Designing a minibinder against a B12-binding domain

The surface to be covered belongs to a B12-binding domain-containing protein from Actinomycetes. It consists of a helical stretch of aromatic, aliphatic and acidic side chains, together with nearby loop, strand and helix residues.

Target sequence: MLTPLHNGWFRQPEARHVLLTTVASDAHTWNLVYLELLLVELGREVTNLGPCVPVSTVVESCRRRPPALLVVSTVNGHGAADGLELVRSLYRDPATRAVPAVIGGKLGIGGAAGECRRDLLAAGYRAVYEDTDPETPYEFLARALDTAAGPAGHVRDSA

Starting binder, 64 residues: MSKKEKRRKRRKKLLNKLYAVFIRNFGFDDSSEDIEEEEDDIKKELKEISPEDPDFKRIFKRLN

Here is the predicted structure of the unmutated complex.
């Protein structure tokens, strides 16, 4: 059964499904394992794409099985540029435009970190996590999941 | 103590160990012997939990 969406019929996001991915190479997979287990603790079904994932692969995965939330993990300052490309590509495609996304990790150093956060939010990420934030990764993910369930994912045009 | 409560305690212990590794990877000592010992402990704990928990079984299988 199809659910009406923008101008056509698109697959409805599965409420408990989270897509977890990186945009940069990482020799250690434990960050992704940790984030996956936190999301499972929060009651979510996780598809973990692993390290070194091209933007096109992420968008295709979101198109095929739209998640309720896309979680992007990055481990270096160059991850912000890849994160911008990802969310812009996600927004360009009508089939994935409604997927809420968050990004976190080591985004930049010093003053550049503040600029990265602002640019990522302006590009459409619902929330940005930095390794220097006082919020724990668990608290961030819980908040991101609550926000993903909000009006942006379920806008009522007729109300 | 019930099996469900024992599983919950093992899960919490594992998450605490993973958090410690997560914090160390975010810009701290990345070649420390302590990190390798914690990773070995994590693999051992994950192996012990995985038969009884489908989520951990899936993750353990992916790592091996």
């Amino acid at each position: 059964m199809l659910t009406p969406l923008h101008n056509g019929w698109f697959r409805q996001p599965e409420a408990r499904h989270v897509l977890l991915t990186t945009v940069a190479s990482d020799a250690h997979t434990w960050n992704l394992v940790y984030l996956e287990l936190l999301l499972v603790e929060l009651g979510r079904e996780v598809t973990n794409l692993g390290p070194c994932v091209p933007v096109s692969t992420v968008v295709e995965s979101c198109r095929r099985r739209p998640p309720a939330l896309l979680v992007v993990s990055t481990v270096n300052g160059h991850g912000a540029a890849d994160g911008l490309e990802l969310v812009r590509s996600l927004y360009r495609d009508p089939a994935t435009r409604a997927v809420p996304a968050v990004i976190g990790g080591k985004l930049g150093i010093g003053g550049a970190a503040g600029e990265c956060r602002r640019d990522l939010l302006a590009a459409g990420y619902r929330a940005v996590y930095e390794d220097t934030d006082p919020e724990t990764p668990y608290e961030f993910l819980a908040r991101a999941l609550d926000t993903a369930a909000g009006p942006a994912g379920h806008v009522r045009d007729s109300a | 103590m019930s099996k469900k409560e024992k599983r919950r305690k093992r899960r919490k212990k594992l998450l605490n160990k993973l958090y410690a590794v997560f914090i160390r990877n975010f810009g701290f000592d990345d070649s420390s012997e302590d990190i390798e010992e914690e990773e070995d402990d994590i693999k051992k704990e994950l192996k012990e939990i995985s038969p009884e928990d489908p989520d951990f079984k899936r993750i353990f299988k992916r790592l091996n």

Every structure and binding change here is a computational prediction, not a measurement. Each candidate makes one replacement in the running best, which at first is the starting binder.

Does K43L, in the binder's second helix, improve recognition of the target?

Prediction: No, recognition is essentially unaffected. The starting binder has no reliable placement on the target, and exchanging this charged lysine for a hydrophobic leucine does not supply one.

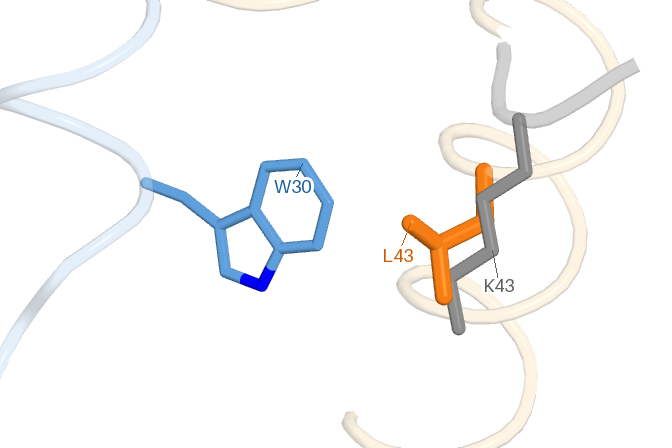
K43L near target W30, with the old side chain in gray, the new one in orange and the target in blue. In every panel, a dashed line is a polar contact in that particular model; the description keeps to bonds found in a majority of the models.

Good or bad for binding: Y19M, in the binder's first helix?

Prediction: Neither. A flexible, nonpolar methionine replaces the aromatic ring, but the binding arrangement remains uncertain, leaving no contacts to compare.

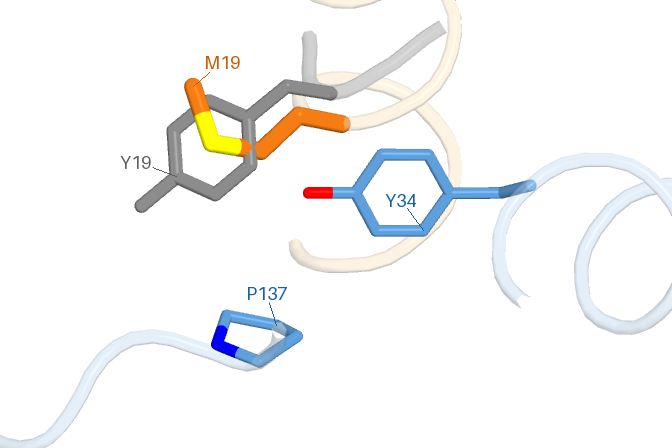
Y19M with target Y34 and P137.

Does Y19Q strengthen the binder's hold on the target?

Prediction: No, binding stays roughly where it was. Polar glutamine settles the binder no better than methionine does, and the starting sequence remains the running best.

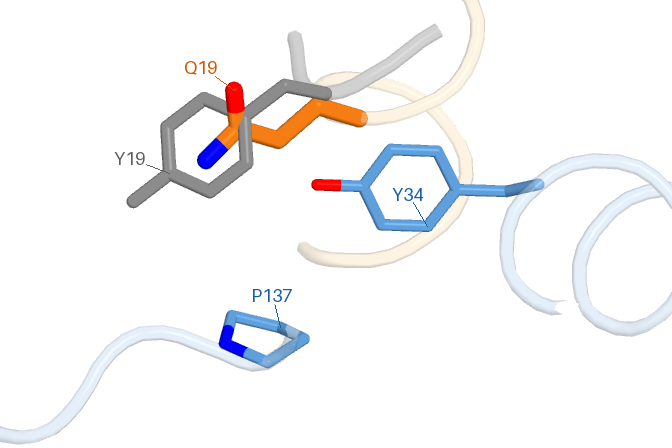
Y19Q with target Y34 and P137.

What is the likely effect of I59A, in the binder's third helix?

Prediction: Likely a gain in binding. The binder now takes up a definite position, with its A59 against target L37. Alanine is small and favors helices, so it may let this helix approach more closely than branched isoleucine allows. This candidate becomes the running best.

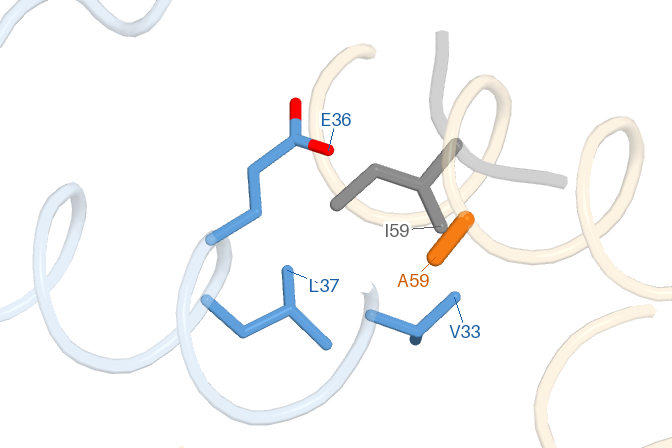
I59A with target V33, E36 and L37.

What happens to binding when the binder's first helix carries V21I?

Prediction: Binding probably stays level. Valine and isoleucine both rest against target W30, and the extra carbon seems to add nothing useful. The binder keeps V21.

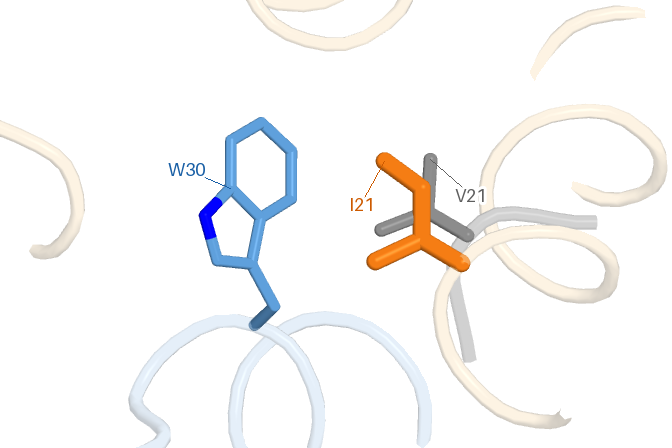
V21I beside target W30.

Does Y19G confer improved recognition of the target?

Prediction: No, recognition is about the same. Binder Y19 lies against target Y34 and P137, whereas glycine only grazes Y34. Meanwhile, binder F22 gains contact with target L35, which may offset the missing ring. The tyrosine stays.

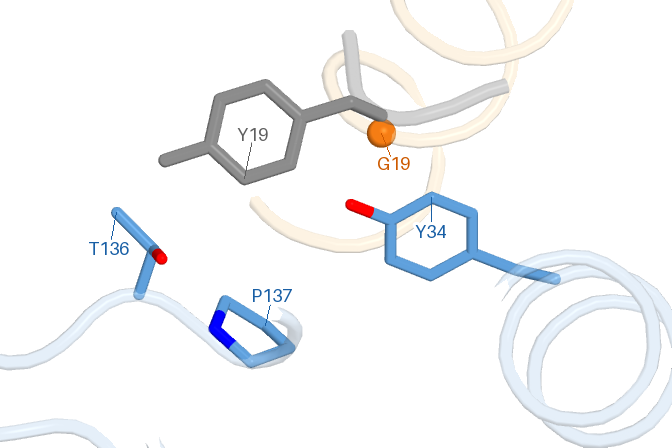
Y19G with target Y34, T136 and P137.

Good or bad for binding: F22Y, in the binder's first helix?

Prediction: Good, by a wide margin. Phenylalanine contacts target N31, Y34 and P137; tyrosine lies against W30 and Y34, and the whole binder shifts. Binder R11, K12 and N16 gain contacts with target E41, Y138 and T136, respectively. In exchange, binder L18 and E39 leave target W30, and binder F26 leaves target D131.

The added hydroxyl may favor a different seat for the ring, with the benefit coming from wider engagement of the first helix. F22Y joins I59A in the running best.

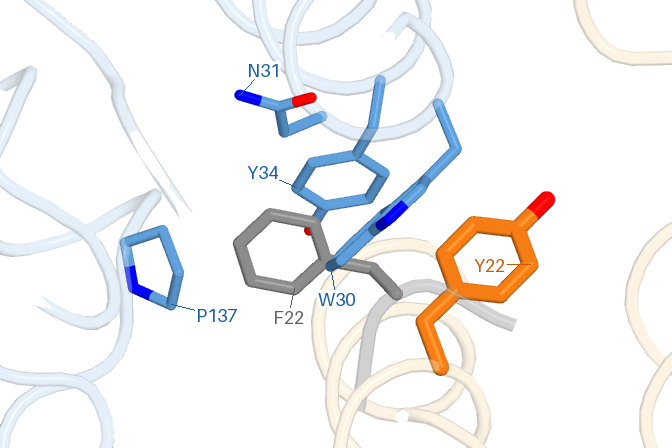
F22Y with target W30, N31, Y34 and P137.

Does E39R, in the binder's second helix, strengthen its hold?

Prediction: No, binding gets much weaker. The replacement turns a negative charge positive, but neither side chain touches the target consistently, so the contacts do not explain the loss. E39 is retained.

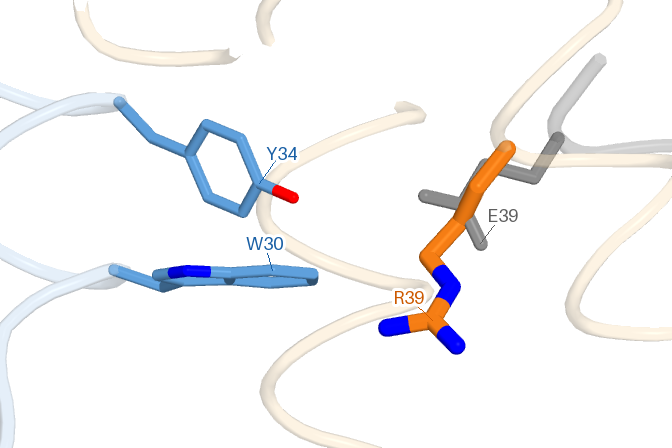
E39R with target W30 and Y34.

What is the likely effect of L18K, in the binder's first helix?

Prediction: Likely a large loss in binding. Leucine sits against the ring of target Y34, and with lysine the binder can no longer be placed reliably. The cost of putting a charge into a nonpolar contact is a plausible cause. Leucine stays.

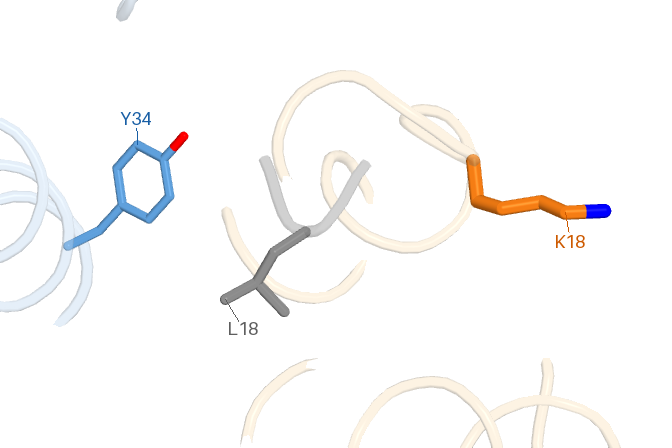
L18K, laid onto the earlier design's pose, with target Y34.

What happens to binding when the same helix carries R11N?

Prediction: Binding probably deteriorates sharply. Arginine lies against target E41 and forms a salt bridge with it, while the asparagine candidate has no settled position. Short and neutral, asparagine cannot supply that charge pairing and may not reach E41 at all. R11 is kept.

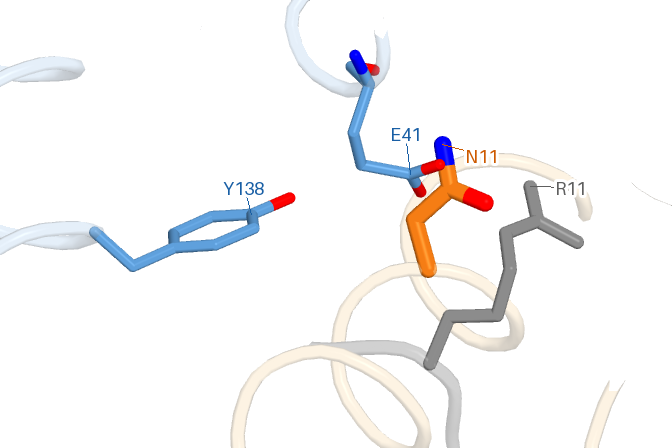
R11N, overlaid on the earlier design's pose, with target E41 and Y138.

Does N16W, also in the binder's first helix, improve recognition?

Prediction: No, recognition worsens greatly. Asparagine fits against target T136 and hydrogen-bonds to it; with tryptophan, the binder's placement becomes uncertain. The bulky indole probably cannot fit this small polar site or reproduce the bond. The running best is unchanged.

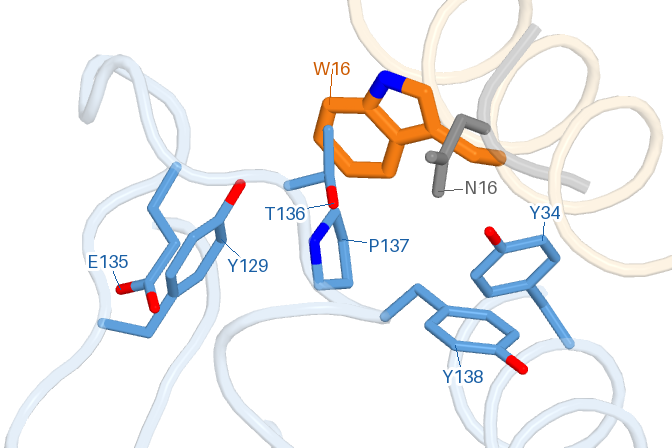
N16W, superimposed on the earlier design's pose, with target Y34, Y129, E135, T136, P137 and Y138.

Good or bad for binding: D55Y, in the binder's third helix?

Prediction: Bad. Both side chains contact target V40, and binder Y19 even gains a contact with target Y129, so the contacts leave the decline unexplained. A larger ring beside a hydrophobic residue is not automatically helpful, and D55 stays.

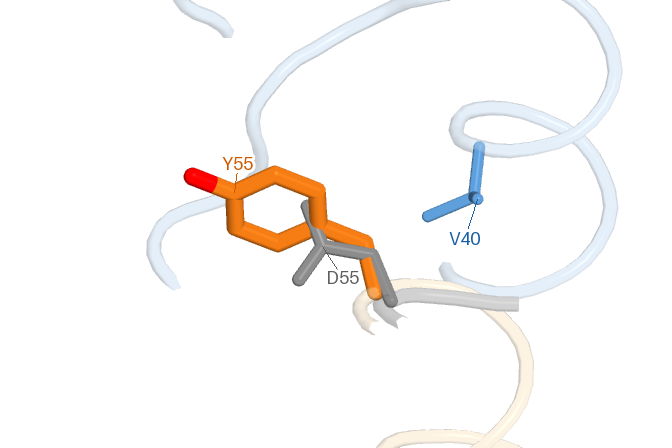
D55Y beside target V40.

Does F26L, in the loop after the binder's first helix, strengthen its hold?

Prediction: Yes, it strengthens binding. Phenylalanine touches target H28, W30, V75 and K106, while leucine keeps only V75 and K106. The smaller side chain may fit more comfortably against the valine and the lysine's hydrocarbon stem. F26L is carried forward alongside F22Y and I59A.

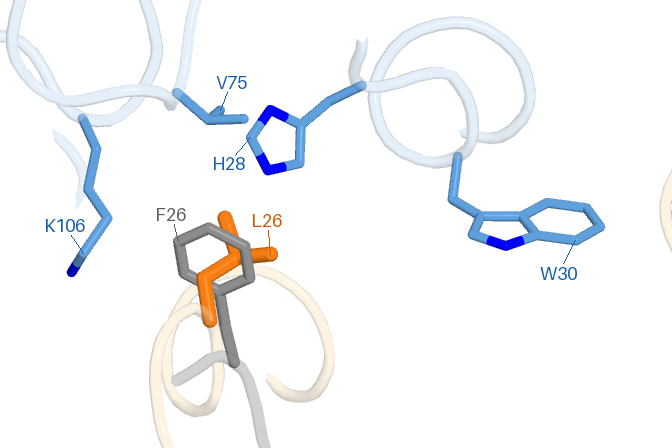
F26L with target H28, W30, V75 and K106.

What is the likely effect of K12Q, in the binder's first helix?

Prediction: Likely no real change. Glutamine leans on target Y138 as lysine does, suggesting that this contact needs no positive charge. The running best keeps K12.

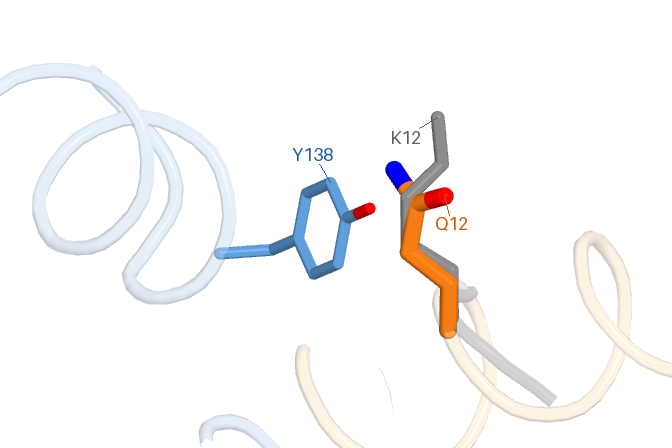
K12Q beside target Y138.

What happens to binding with E39R, now that the binder carries L26?

Prediction: Binding probably stays level. Glutamate has no lasting target contact, arginine just brushes target Y34, and binder L63 gains contact with target L37. These small differences do not explain why a replacement so costly alongside binder F26 is tolerated here, but they come with a lesson: an outcome can depend on the surrounding sequence. E39R is not adopted.

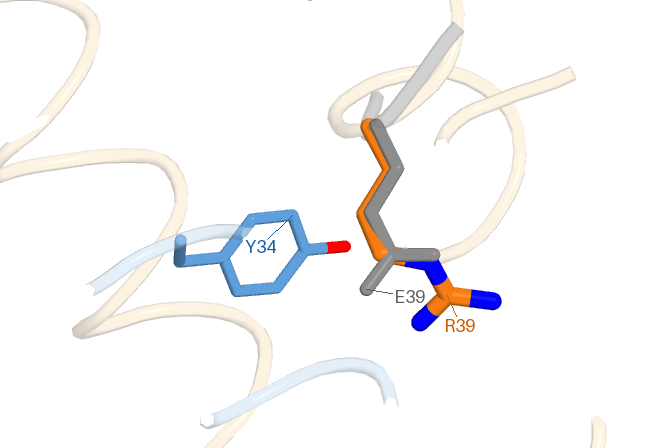
E39R with target Y34.

Does R8K, in the binder's first helix, confer improved recognition?

Prediction: No, recognition hardly changes. Arginine only skims target E41, whereas lysine forms a salt bridge with it and a hydrogen bond to its backbone. The new bonds may merely repay the cost of shedding water, or add little because binder R11 already pairs with that glutamate. R8 remains.

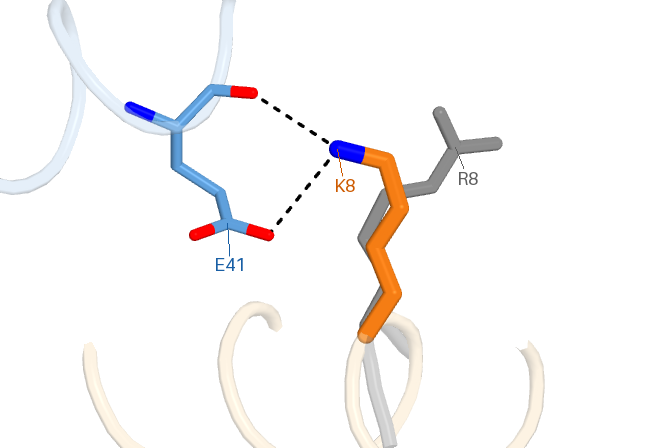
R8K beside target E41.

Good or bad for binding: F60Y, in the binder's third helix?

Prediction: Bad. Phenylalanine nestles against target L37, and tyrosine nearly loses that contact. A polar hydroxyl probably suits this hydrophobic spot poorly, in contrast to the same replacement at binder position 22. F60 is retained.

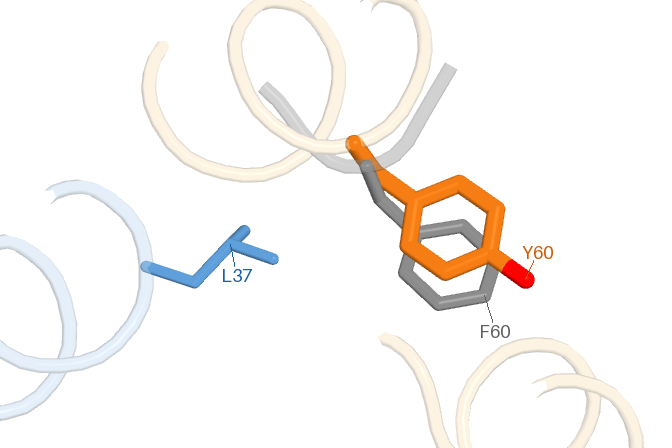
F60Y beside target L37.

Does D30E, in a binder loop, strengthen the hold on the target?

Prediction: No, binding stays about where it was. The side chain grows by one carbon and keeps its charge, and neither version makes sustained contact with the target. D30 stays.

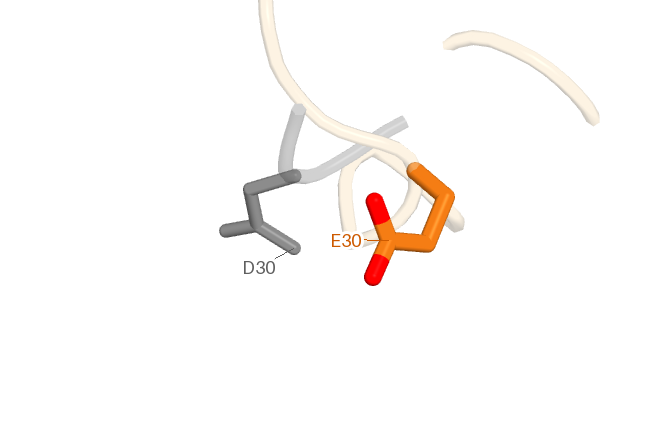
D30E, with no target residue near enough to be drawn.

What is the likely effect of L26W in the binder?

Prediction: Likely a large loss in binding. Tryptophan keeps leucine's contacts with target V75 and K106 and adds a hydrogen bond to the V75 backbone. Binder L15 also gains contact with target Y34, including a hydrogen bond from its own backbone. However, binder N16 loses its hydrogen bonds to target T136 and the Y138 backbone, along with its contact with P137.

The large ring may pry the first helix away from that polar site. This fits the predicted order at position 26, where leucine outperforms both aromatic residues. L26 is kept.

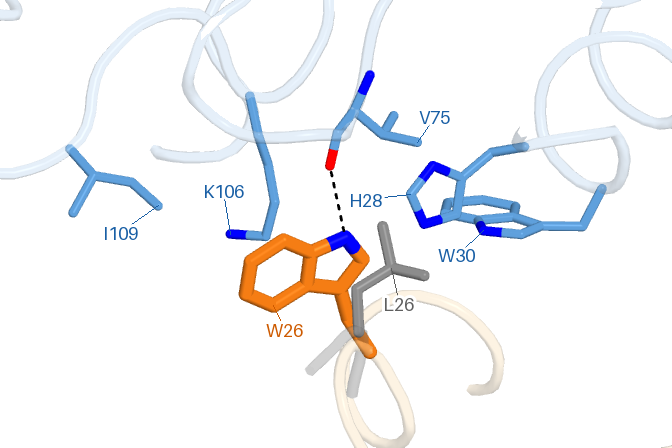
L26W with target H28, W30, V75, K106 and I109.

The best design overall carries F22Y, F26L and I59A. It is predicted to bind far better than the start, with a confidently modelled interface.

Final sequence: MSKKEKRRKRRKKLLNKLYAVYIRNLGFDDSSEDIEEEEDDIKKELKEISPEDPDFKRAFKRLN

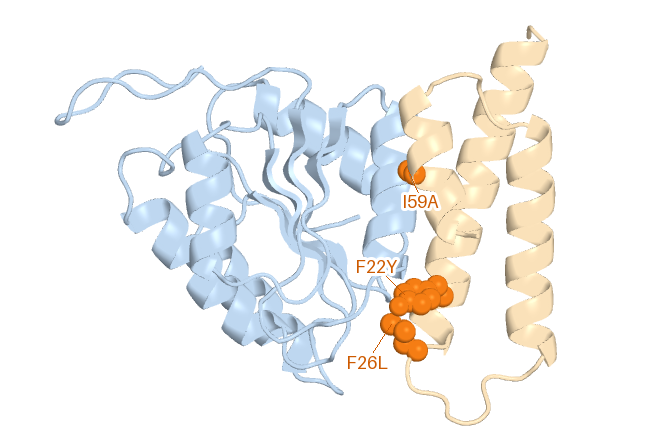
The final complex, with the target in pale blue, the binder in pale orange and the side chains that differ from the start as orange spheres.

The predictions favor a binder that covers the target's helical stretch from W30 to E41 with two helices. On the binder's first helix, hydrophobic L15 meets target L37 and L38, nonpolar L18 meets Y34, and a tyrosine at 22 meets W30, N31 and Y34. On its third helix, they favor a small residue at 59 and phenylalanine at 60, both against target L37, and aspartate over tyrosine at 55. Binder I23, F56 and L63 add hydrophobic contacts and R62 pairs with target E36, though these, like L15, are untested.

Around this core, the predictions favor arginine at binder position 11 for the salt bridge to target E41, a compact hydrogen-bonding residue at 16 for target T136 and Y138, and a medium aliphatic residue at 26 for target V75 and K106. They argue against a charge at binder position 18, a short neutral side chain at 11, a hydroxyl on the ring at 60, and tryptophan at 16 or 26.